# Side-chain replacements in a minibinder against a cytoplasmic protein

The target was a cytoplasmic protein from Actinomycetota.

Target sequence: MQTFLPYPSFEATAEVLDRARLGKQRVEALQILRALTVPGYGWQHHPAVAMWAGYEEALACYGLTICATWTAAGRKDTCAATIQTDFEAATHRRLIRSWSALRTAGELPPWLGDPDFHRAHQSALLRKNREYYLRYFPDVPDDLPYVWPESDRPRTRLRHDRAR

Starting binder sequence: QKMTLEEFLKELEEQLKVFLEDEKKFEDEYGSEEEFEDSVREFLEHLEDALKEFIKEQEEENQ

Backbone model:
């Protein structure tokens, strides 16, 4: 369980992910969103969920960016529609702003752009598929531990919490 | 909030049920059968880690 971010840009990230990572990130982004918004959902104690706490719109933006790159390559996708539906149900809002609009509004997570965080993710991608990622990250060691940043926001109370 | 071991295990059981329902729905969304199987293994490891952390916290409270 991870949201791979070799770069702070979601679009730049999606452009360099290999097929297996790109495909899986659609599902994992959706699952993290559900872990933040659906009481009793799995993954809730995972640090990959905790780091997006209070940044559900930014996470949805990440997931939709991954899905858009996937479909632009001619592949079928149902995850984008599911992410949109789940976001609307949790927040009562339809709009998911662009990366640049989120940045301007101060609605991107504070750990986004930390060079140690992104370098650890580059290292992790080398462990997943060295043959593919070596061309992108030739000077990155493949043994860096994950950096699990904390969100500066509490988990959002959402309408699904009332059903518990 | 303070939770008993029994209550915690029931929460893990519910999380597993919900996960398996979702994984079944998303099976075809994974890029390969290998990535699907890896996702299931990672979730089971996550549940194990959550249980280990809960037990550690209970032991610290009893000190």
């Amino acid at each position: 369980m991870q949201t791979f971010l070799p770069y702070p840009s979601f679009e730049a990230t999606a452009e360099v992910l290999d097929r297996a990572r790109l495909g899986k990130q659609r599902v994992e982004a959706l699952q993290i969103l559900r872990a933040l918004t659906v009481p009793g959902y799995g993954w809730q104690h995972h640090p990959a969920v905790a780091m997006w706490a209070g940044y559900e719109e930014a996470l949805a933006c990440y997931g939709l960016t991954i899905c858009a790159t996937w479909t632009a390559a001619g592949r079928k996708d149902t995850c984008a529609a599911t992410i949109q539906t789940d976001f609307e149900a949790a927040t009562h809002r339809r709009l998911i702003r662009s990366w640049s609009a989120l940045r301007t509004a101060g609605e991107l997570p504070p750990w986004l752009g930390d060079p140690d965080f992104h370098r650890a993710h580059q290292s992790a991608l080398l462990r997943k598929n060295r043959e593919y990622y070596l061309r992108y990250f030739p000077d990155v060691p493949d043994d860096l531990p994950y950096v699990w940043p904390e969100s500066d926001r509490p988990r959002t109370r959402l309408r699904h919490d009332r059903a518990r | 909030q303070k939770m008993t071991l029994e209550e915690f295990l029931k929460e893990l059981e519910e999380q597993l049920k919900v996960f398996l329902e979702d994984e079944k729905k998303f099976e075809d969304e994974y890029g390969s059968e290998e990535e699907f199987e890896d996702s299931v293994r990672e979730f089971l490891e996550h549940l194990e880690d959550a249980l280990k952390e809960f037990i550690k916290e209970q032991e610290e409270e009893n000190q």

All structures and binding effects described here were computed, and only experiments could confirm them.

## 1. Mutant Y30I/H46N

In the starting binder, loop residue Y30 lay against target K24 and V27, while H46, in helix 2, touched the target's W43, H45 and H46. Y30I/H46N scored far below the starting design, which remained the current lead. The mutant could not be placed reliably on the target. Removing the rings may have cost important packing, but the effects of the two replacements could not be separated.

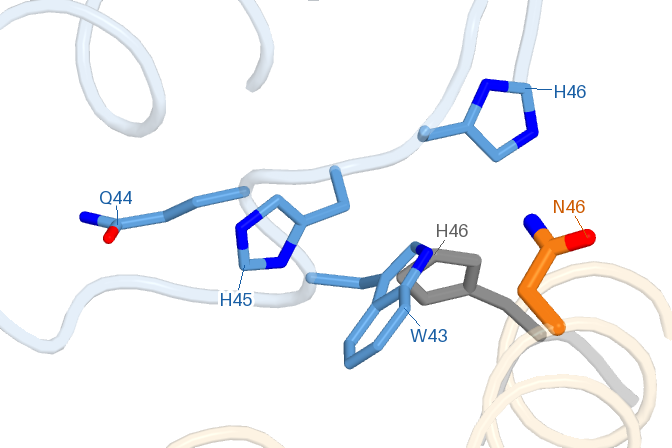
Binder replacement H46N, with the old side chain in gray, the new one in orange, and target W43, Q44, H45 and H46 in blue. Dashes in these pictures mark polar contacts in a single prediction; the description keeps to bonds found in a majority of the models.

## 2. Mutant Y30M/E35D

Y30M/E35D changed the same tyrosine and shortened E35, a helix 2 residue that touched target A20 and formed salt bridges with R21 and K24. Predicted affinity was lower, and the mutant was dropped. M30 still met target K24 and V27 and added G23, but D35 kept only the bridge to R21. Target K24 also lost its bridge to binder E42, while gaining one to binder E23. Poorer charge pairing around this lysine may have contributed, as may the missing ring.

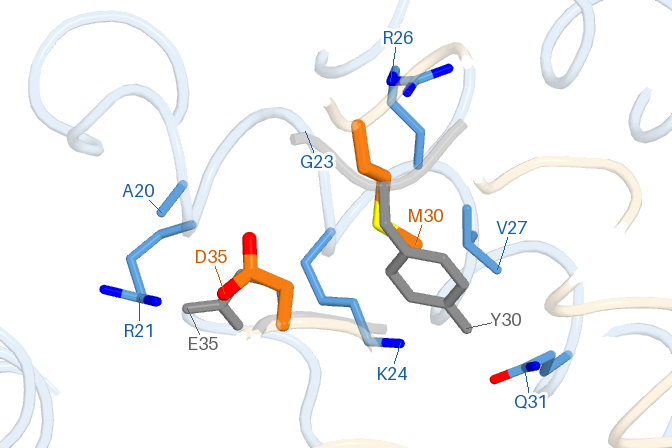
Y30M/E35D with target A20, R21, G23, K24 and V27.

## 3. Mutant S39Q

S39Q enlarged a helix 2 serine that only grazed target K24 and W43. The replacement was predicted to impair binding severely and was not kept. No dependable model of the complex emerged, so contacts could not explain the result. One possibility is that the site had too little room for glutamine.

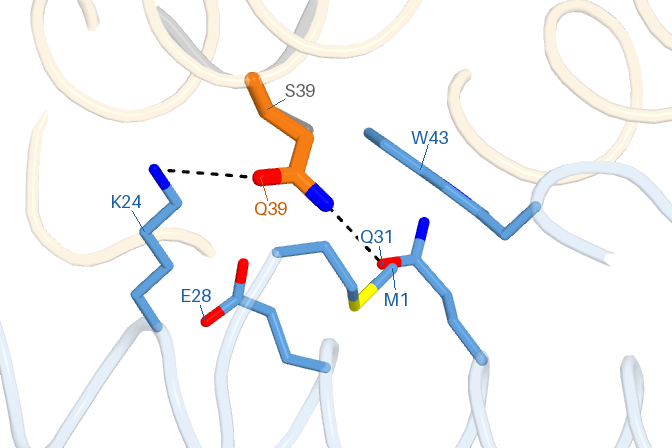
S39Q with target M1, K24, E28, Q31 and W43.

## 4. Mutant F43I/H46Y

Binder F43 rested on target G42 and W43, and binder H46 met that tryptophan and target H45 and H46. Replacing both, as F43I/H46Y, brought a large predicted loss and left the current lead in place. The binding arrangement became uncertain. Branched isoleucine may have been a poor substitute for a flat ring against tryptophan, although this mutant alone could not show which replacement was responsible.

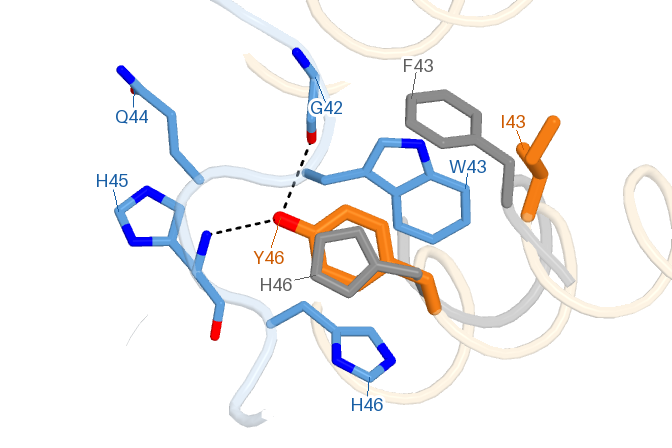
F43I/H46Y beside the target segment from G42 to H46.

## 5. Mutant E23Q/E27A

E23Q/E27A removed two negative charges from helix 1. E23 had been hydrogen-bonded to target Q31, whereas E27 had no consistent partner on the target. Predicted affinity was higher, and the mutant became the current lead. Q23 preserved the hydrogen bond, A27 made no lasting contact, and binder E35 gained packing against target K24. The benefit may have come from shedding charge while retaining a polar contact, since an amide can both donate and accept hydrogen bonds.

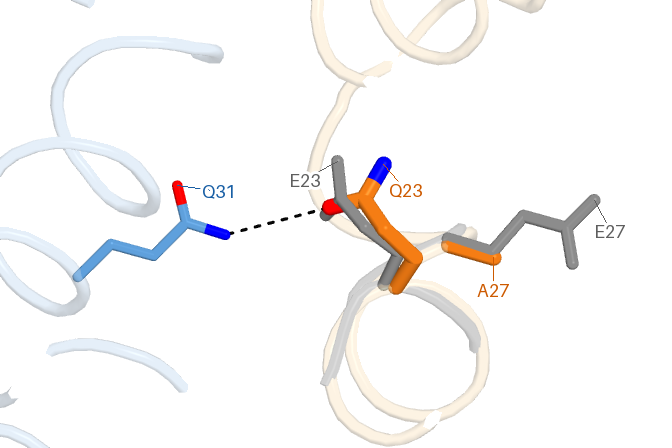
E23Q/E27A with target Q31.

## 6. Mutant E29Y

E29Y put an aromatic ring in place of a helix 1 glutamate. E29 had formed a salt bridge and a backbone hydrogen bond with target R26, bonded to T78 and touched C79, close to the like charge of D77. The mutant scored far below the current lead and was set aside. Y29 lay against target R26, V27 and C79 and hydrogen-bonded to T78 and C79, but the bonds to R26 disappeared. Binder D38 and E42 also lost their salt bridges to target K24, suggesting that the bulky ring disturbed the wider fit.

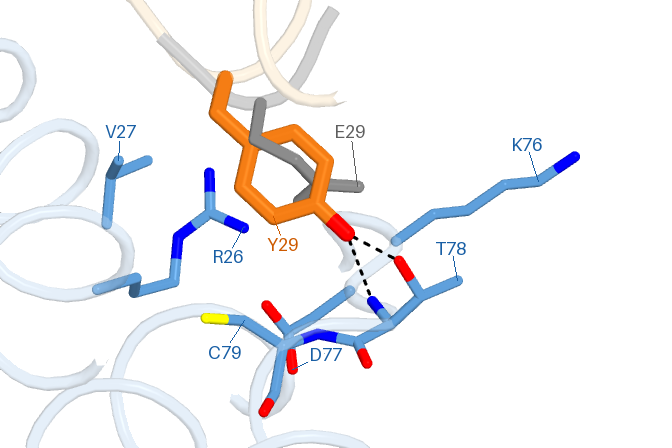
E29Y with target R26, V27 and K76 through C79.

## 7. Mutant H46Y

H46Y alone replaced the binder histidine that touched target W43, H45 and H46. It was predicted to improve binding and joined the current lead. Y46 retained the packing and added hydrogen bonds to the backbone of target Q44 and H45, probably because its hydroxyl reached farther than histidine could. This pointed to F43I as the likely problem in mutant 4, showing how a paired replacement can hide a useful change.

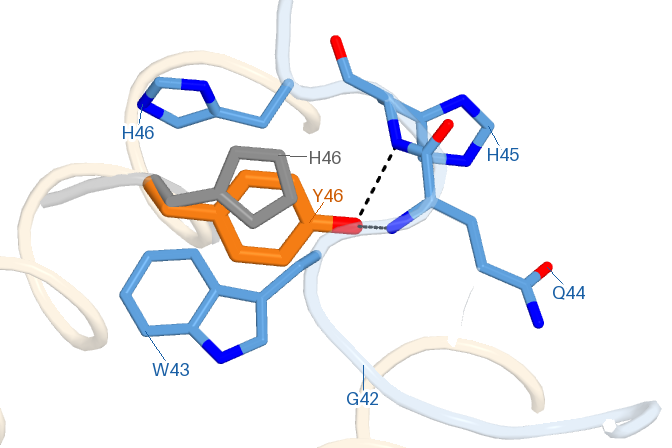
Binder H46Y with target G42, W43, Q44, H45 and H46.

## 8. Mutant D22E/E29Q

In helix 1, D22 formed a salt bridge with target R34 and both touched and hydrogen-bonded to Y41. D22E/E29Q lengthened this acid and neutralized the glutamate beside target R26, D77 and T78. The pair gave a predicted gain and was carried forward as the current lead.

E22 kept the aspartate's contacts and added a hydrogen bond to target Q31. Q29 hydrogen-bonded to target R26 and T78 and lay along D77, T78 and C79, while binder F26 gained contact with target C79 and T82. Longer reach at position 22 and less repulsion at position 29 were both plausible contributors.

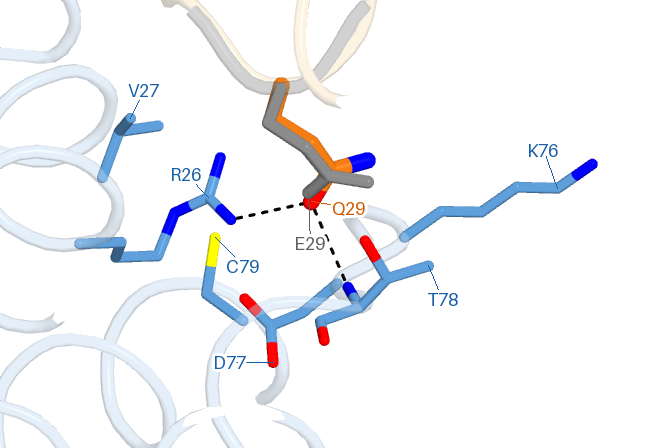
E29Q with target R26, D77, T78 and C79.

## 9. Mutant F26M/Y46H

F26M/Y46H replaced the helix 1 ring that covered target V27, L30, C79 and T82, along with the tyrosine bonded to the backbone of target Q44 and H45. The combination was expected to reduce affinity and was rejected. M26 reached only target V27 and L30. The restored histidine lost the backbone bonds and the packing with target H45, and binder E35 disengaged from target K24. Given mutant 7, the reversal at position 46 probably explained at least part of the decline.

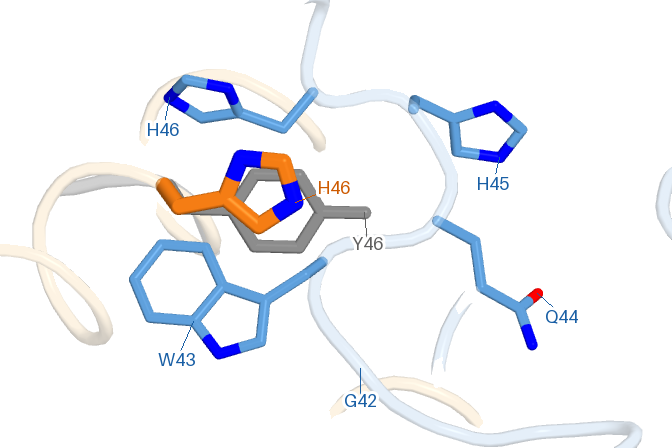
Binder Y46H beside target residues G42 through H46.

## 10. Mutant E11A/F26I

E11A/F26I combined a change at E11, a helix 1 residue with no persistent target contact, with another replacement of the ring on target V27, L30, C79 and T82. Predicted affinity was essentially unchanged, so the current lead stayed. I26 touched only target V27, and hydrogen bonds from binder E22 and Q23 to target Q31, and from the Q29 side chain to target R26, were lost. Meanwhile, target K76 gained a salt bridge with binder D28 and packing with Q29. These may have compensated, and the ring appeared dispensable here.

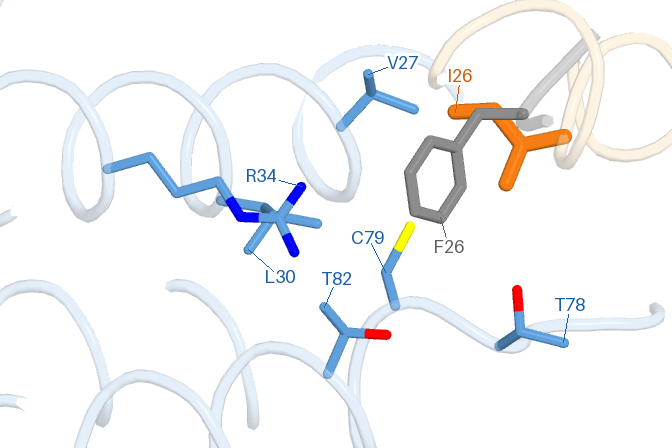
F26I with target V27, L30, C79 and T82.

## 11. Mutant M3K/Q29E

M3K/Q29E altered a binder loop residue with no regular target partner and restored the acid where Q29 had bonded to target R26 and T78. The mutant scored about level with the current lead and was not adopted. E29 regained the salt bridge to target R26 but again lay near the negative D77. Binder E22 and Q23 lost their bonds to target Q31, and F26 left target C79. Attraction and repulsion at position 29 may have roughly balanced, hinting that D22E mattered more in mutant 8.

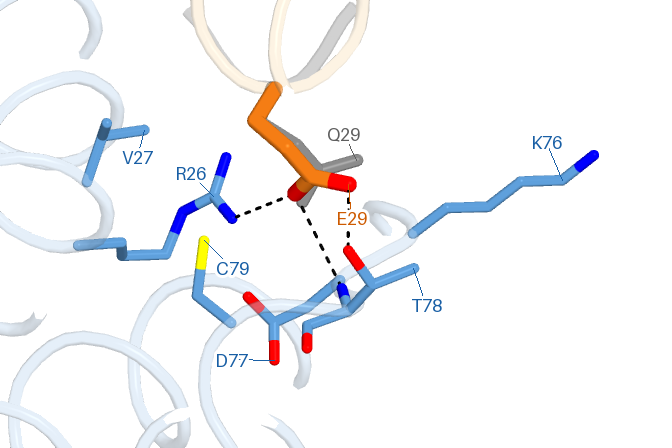
Q29E with target R26, D77, T78 and C79.

## 12. Mutant F43L

F43L exchanged the ring on target G42 and W43 for an aliphatic side chain. Predicted affinity was far lower, and F43 was retained. The modelled mutant found no well-defined position on the target. As mutant 4 had suggested, hydrophobicity alone seemed insufficient at this site.

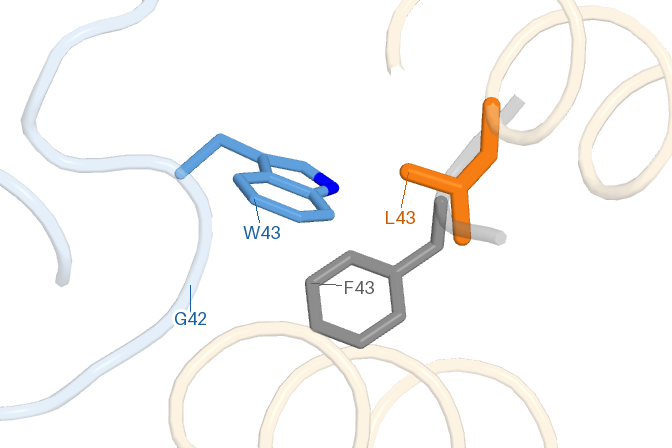
F43L with target G42 and W43.

## 13. Mutant E11D/F43W

E11D/F43W shortened E11, which lacked a stable target contact, and enlarged the ring against target G42 and W43. A large predicted loss followed, and neither change was kept. The binder's new tryptophan touched target W43 but not G42. Binder Y46 lost its hold on target H45, and E22 its bond to target Q31. With D11 still making no regular contact, the likelier cause was a ring too large for a site suited to phenylalanine.

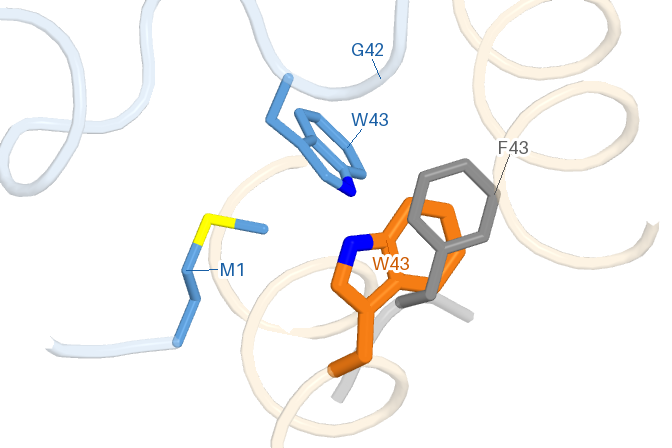
Binder F43W with target M1, G42 and W43.

## 14. Mutant V18E/E22M

Binder V18 and E22 both leaned on target Y41 from helix 1, and E22 also made polar bonds to target Q31, R34 and Y41. V18E/E22M was expected to reduce affinity sharply and was discarded. E18 still touched target Y41, while M22 lay against target L30, Q31 and R34 without the polar bonds. Binder Q29 also lost some contact with target T78. Either the missing polar network or a new charge against the aromatic ring could have been costly.

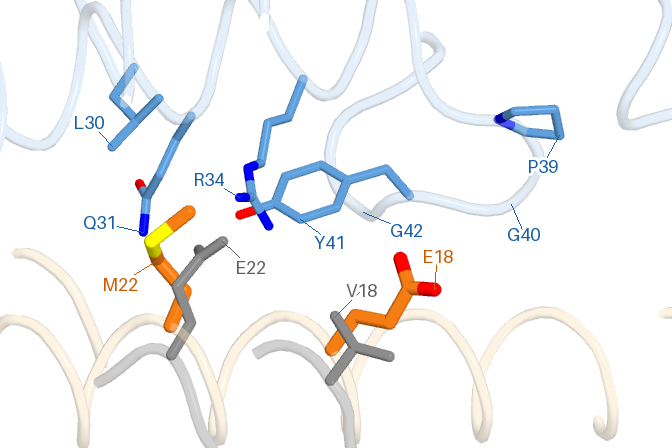
V18E/E22M with target L30, Q31, R34 and Y41.

## 15. Mutant Q23E

Q23E returned a charge to the binder residue hydrogen-bonded to target Q31. It scored far below the current lead, which kept its glutamine. E23 maintained that bond, but binder E22 lost its own bond to Q31, and F26 lost contact with target T82. Adjacent acids may have been poorly accommodated around this neutral partner. The single reversal supported a role for Q23 in the predicted gain of mutant 5.

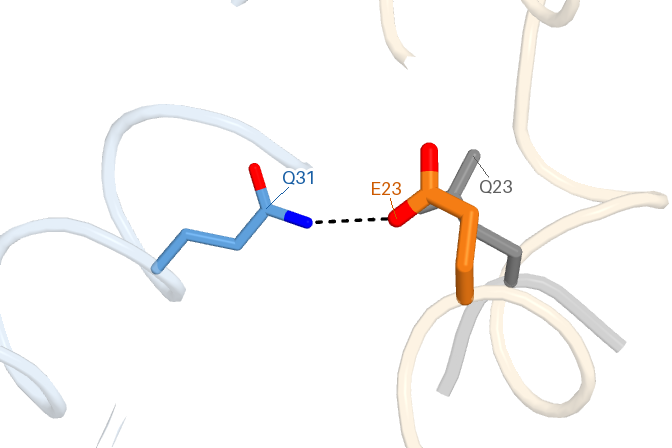
Q23E with target Q31.

## 16. Mutant Q15M/E42H

Q15M/E42H changed both helices. Q15 had rested against target Y41 and G42, while E42 had bonded to the backbone of target M1 and bridged to K24, near the like-charged E28. The pair was predicted to impair binding greatly and went no further. No trustworthy bound structure was obtained. Losing the acid's interactions was a plausible cause, though Q15M could also have contributed.

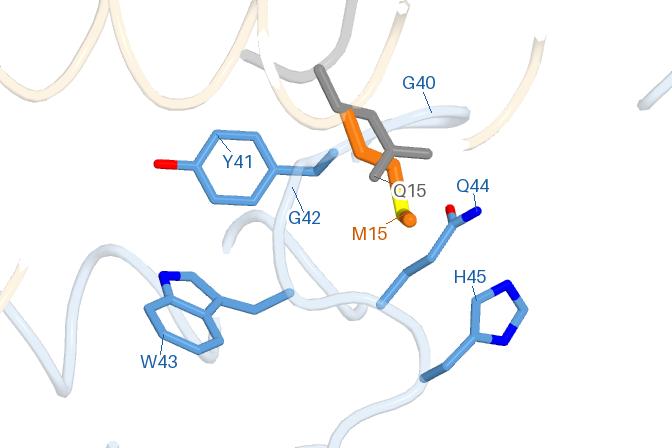
Q15M beside the target loop from G40 to H45.

## 17. Mutant Q15S/Y30L

Q15S/Y30L shrank the side chain on target Y41 and G42 and the one on target K24 and V27. Predicted affinity was much lower, and the current lead stood. The complex was too uncertain for its contacts to be interpreted. Reduced packing at either site might have been responsible, but neither position was ever changed alone.

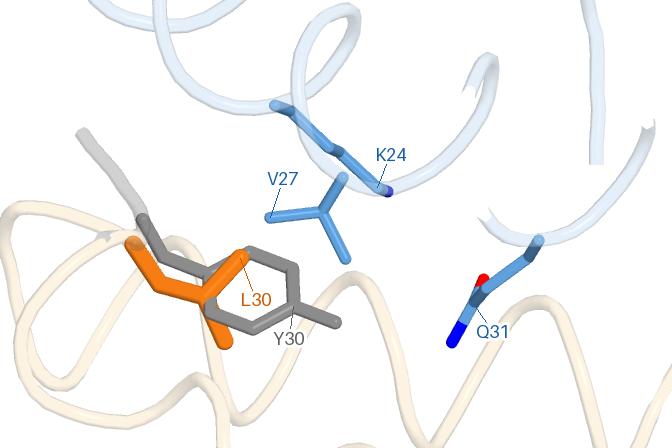
Y30L with target K24, V27 and Q31.

## 18. Mutant E42N

E42N substituted a shorter, neutral residue for the glutamate that engaged target M1 and K24. The result was a large predicted loss, and the replacement was rejected. N42 merely brushed target M1, K24 and W43. Farther away, binder E22 lost its bond to target Q31, and F26 parted from target C79 and T82. The glutamate's reach and charge apparently outweighed any repulsion from target E28.

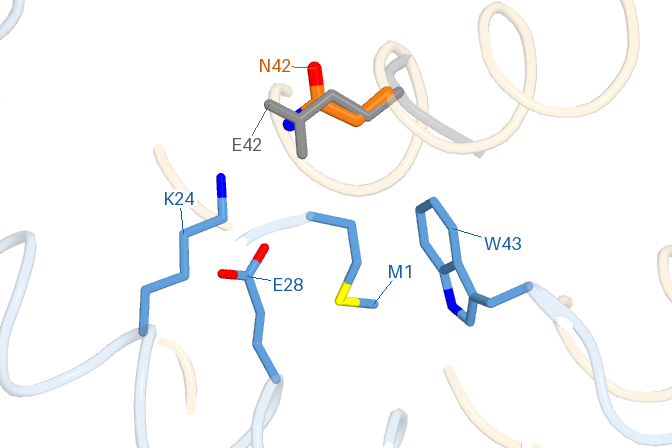
E42N with target M1, K24, E28 and W43.

## The final design and what the target favors

The best design was mutant 8, which carried D22E/E23Q/E27A/E29Q/H46Y and had far higher predicted affinity than the starting binder. Its interface was modelled with confidence.

Final binder sequence: QKMTLEEFLKELEEQLKVFLEEQKKFADQYGSEEEFEDSVREFLEYLEDALKEFIKEQEEENQ

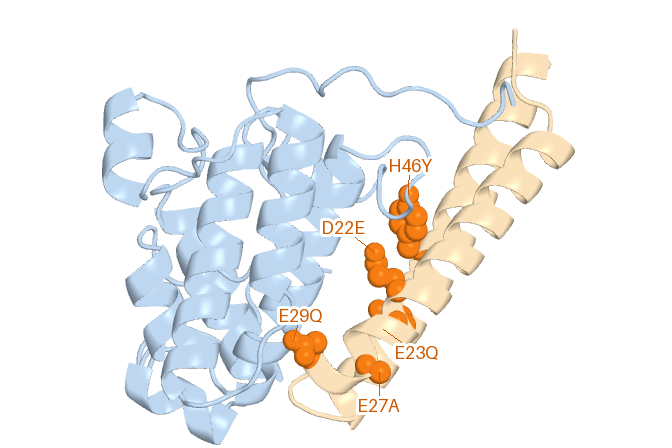
The final complex, with the target in pale blue, the binder in pale orange and side chains that differ from the start as orange spheres.

Against the target loop from Y41 to H46, the predictions favored well-fitted aromatic residues: phenylalanine at binder position 43 and a tyrosine at 46 that could bond to the loop's backbone. Binder Q15, V18 and F19 completed this surface, although their individual contributions were not isolated.

In helix 1, the favored combination was glutamate at 22, reaching target Q31, R34 and Y41, beside a neutral glutamine at 23. Position 29 accepted glutamine or glutamate against target R26 and T78, and position 26 tolerated phenylalanine or isoleucine against target V27. Around target R21 and K24, the predictions favored long acids at binder 42 and, less certainly, 35, along with a small serine at 39. Every mutant lacking binder Y30 scored lower, though each carried a second change.

The predictions argued against aliphatic or larger aromatic residues at binder position 43, glutamine at 39, tyrosine at 29, glutamate at 23, a short neutral residue at 42, and moving the acid from 22 to 18.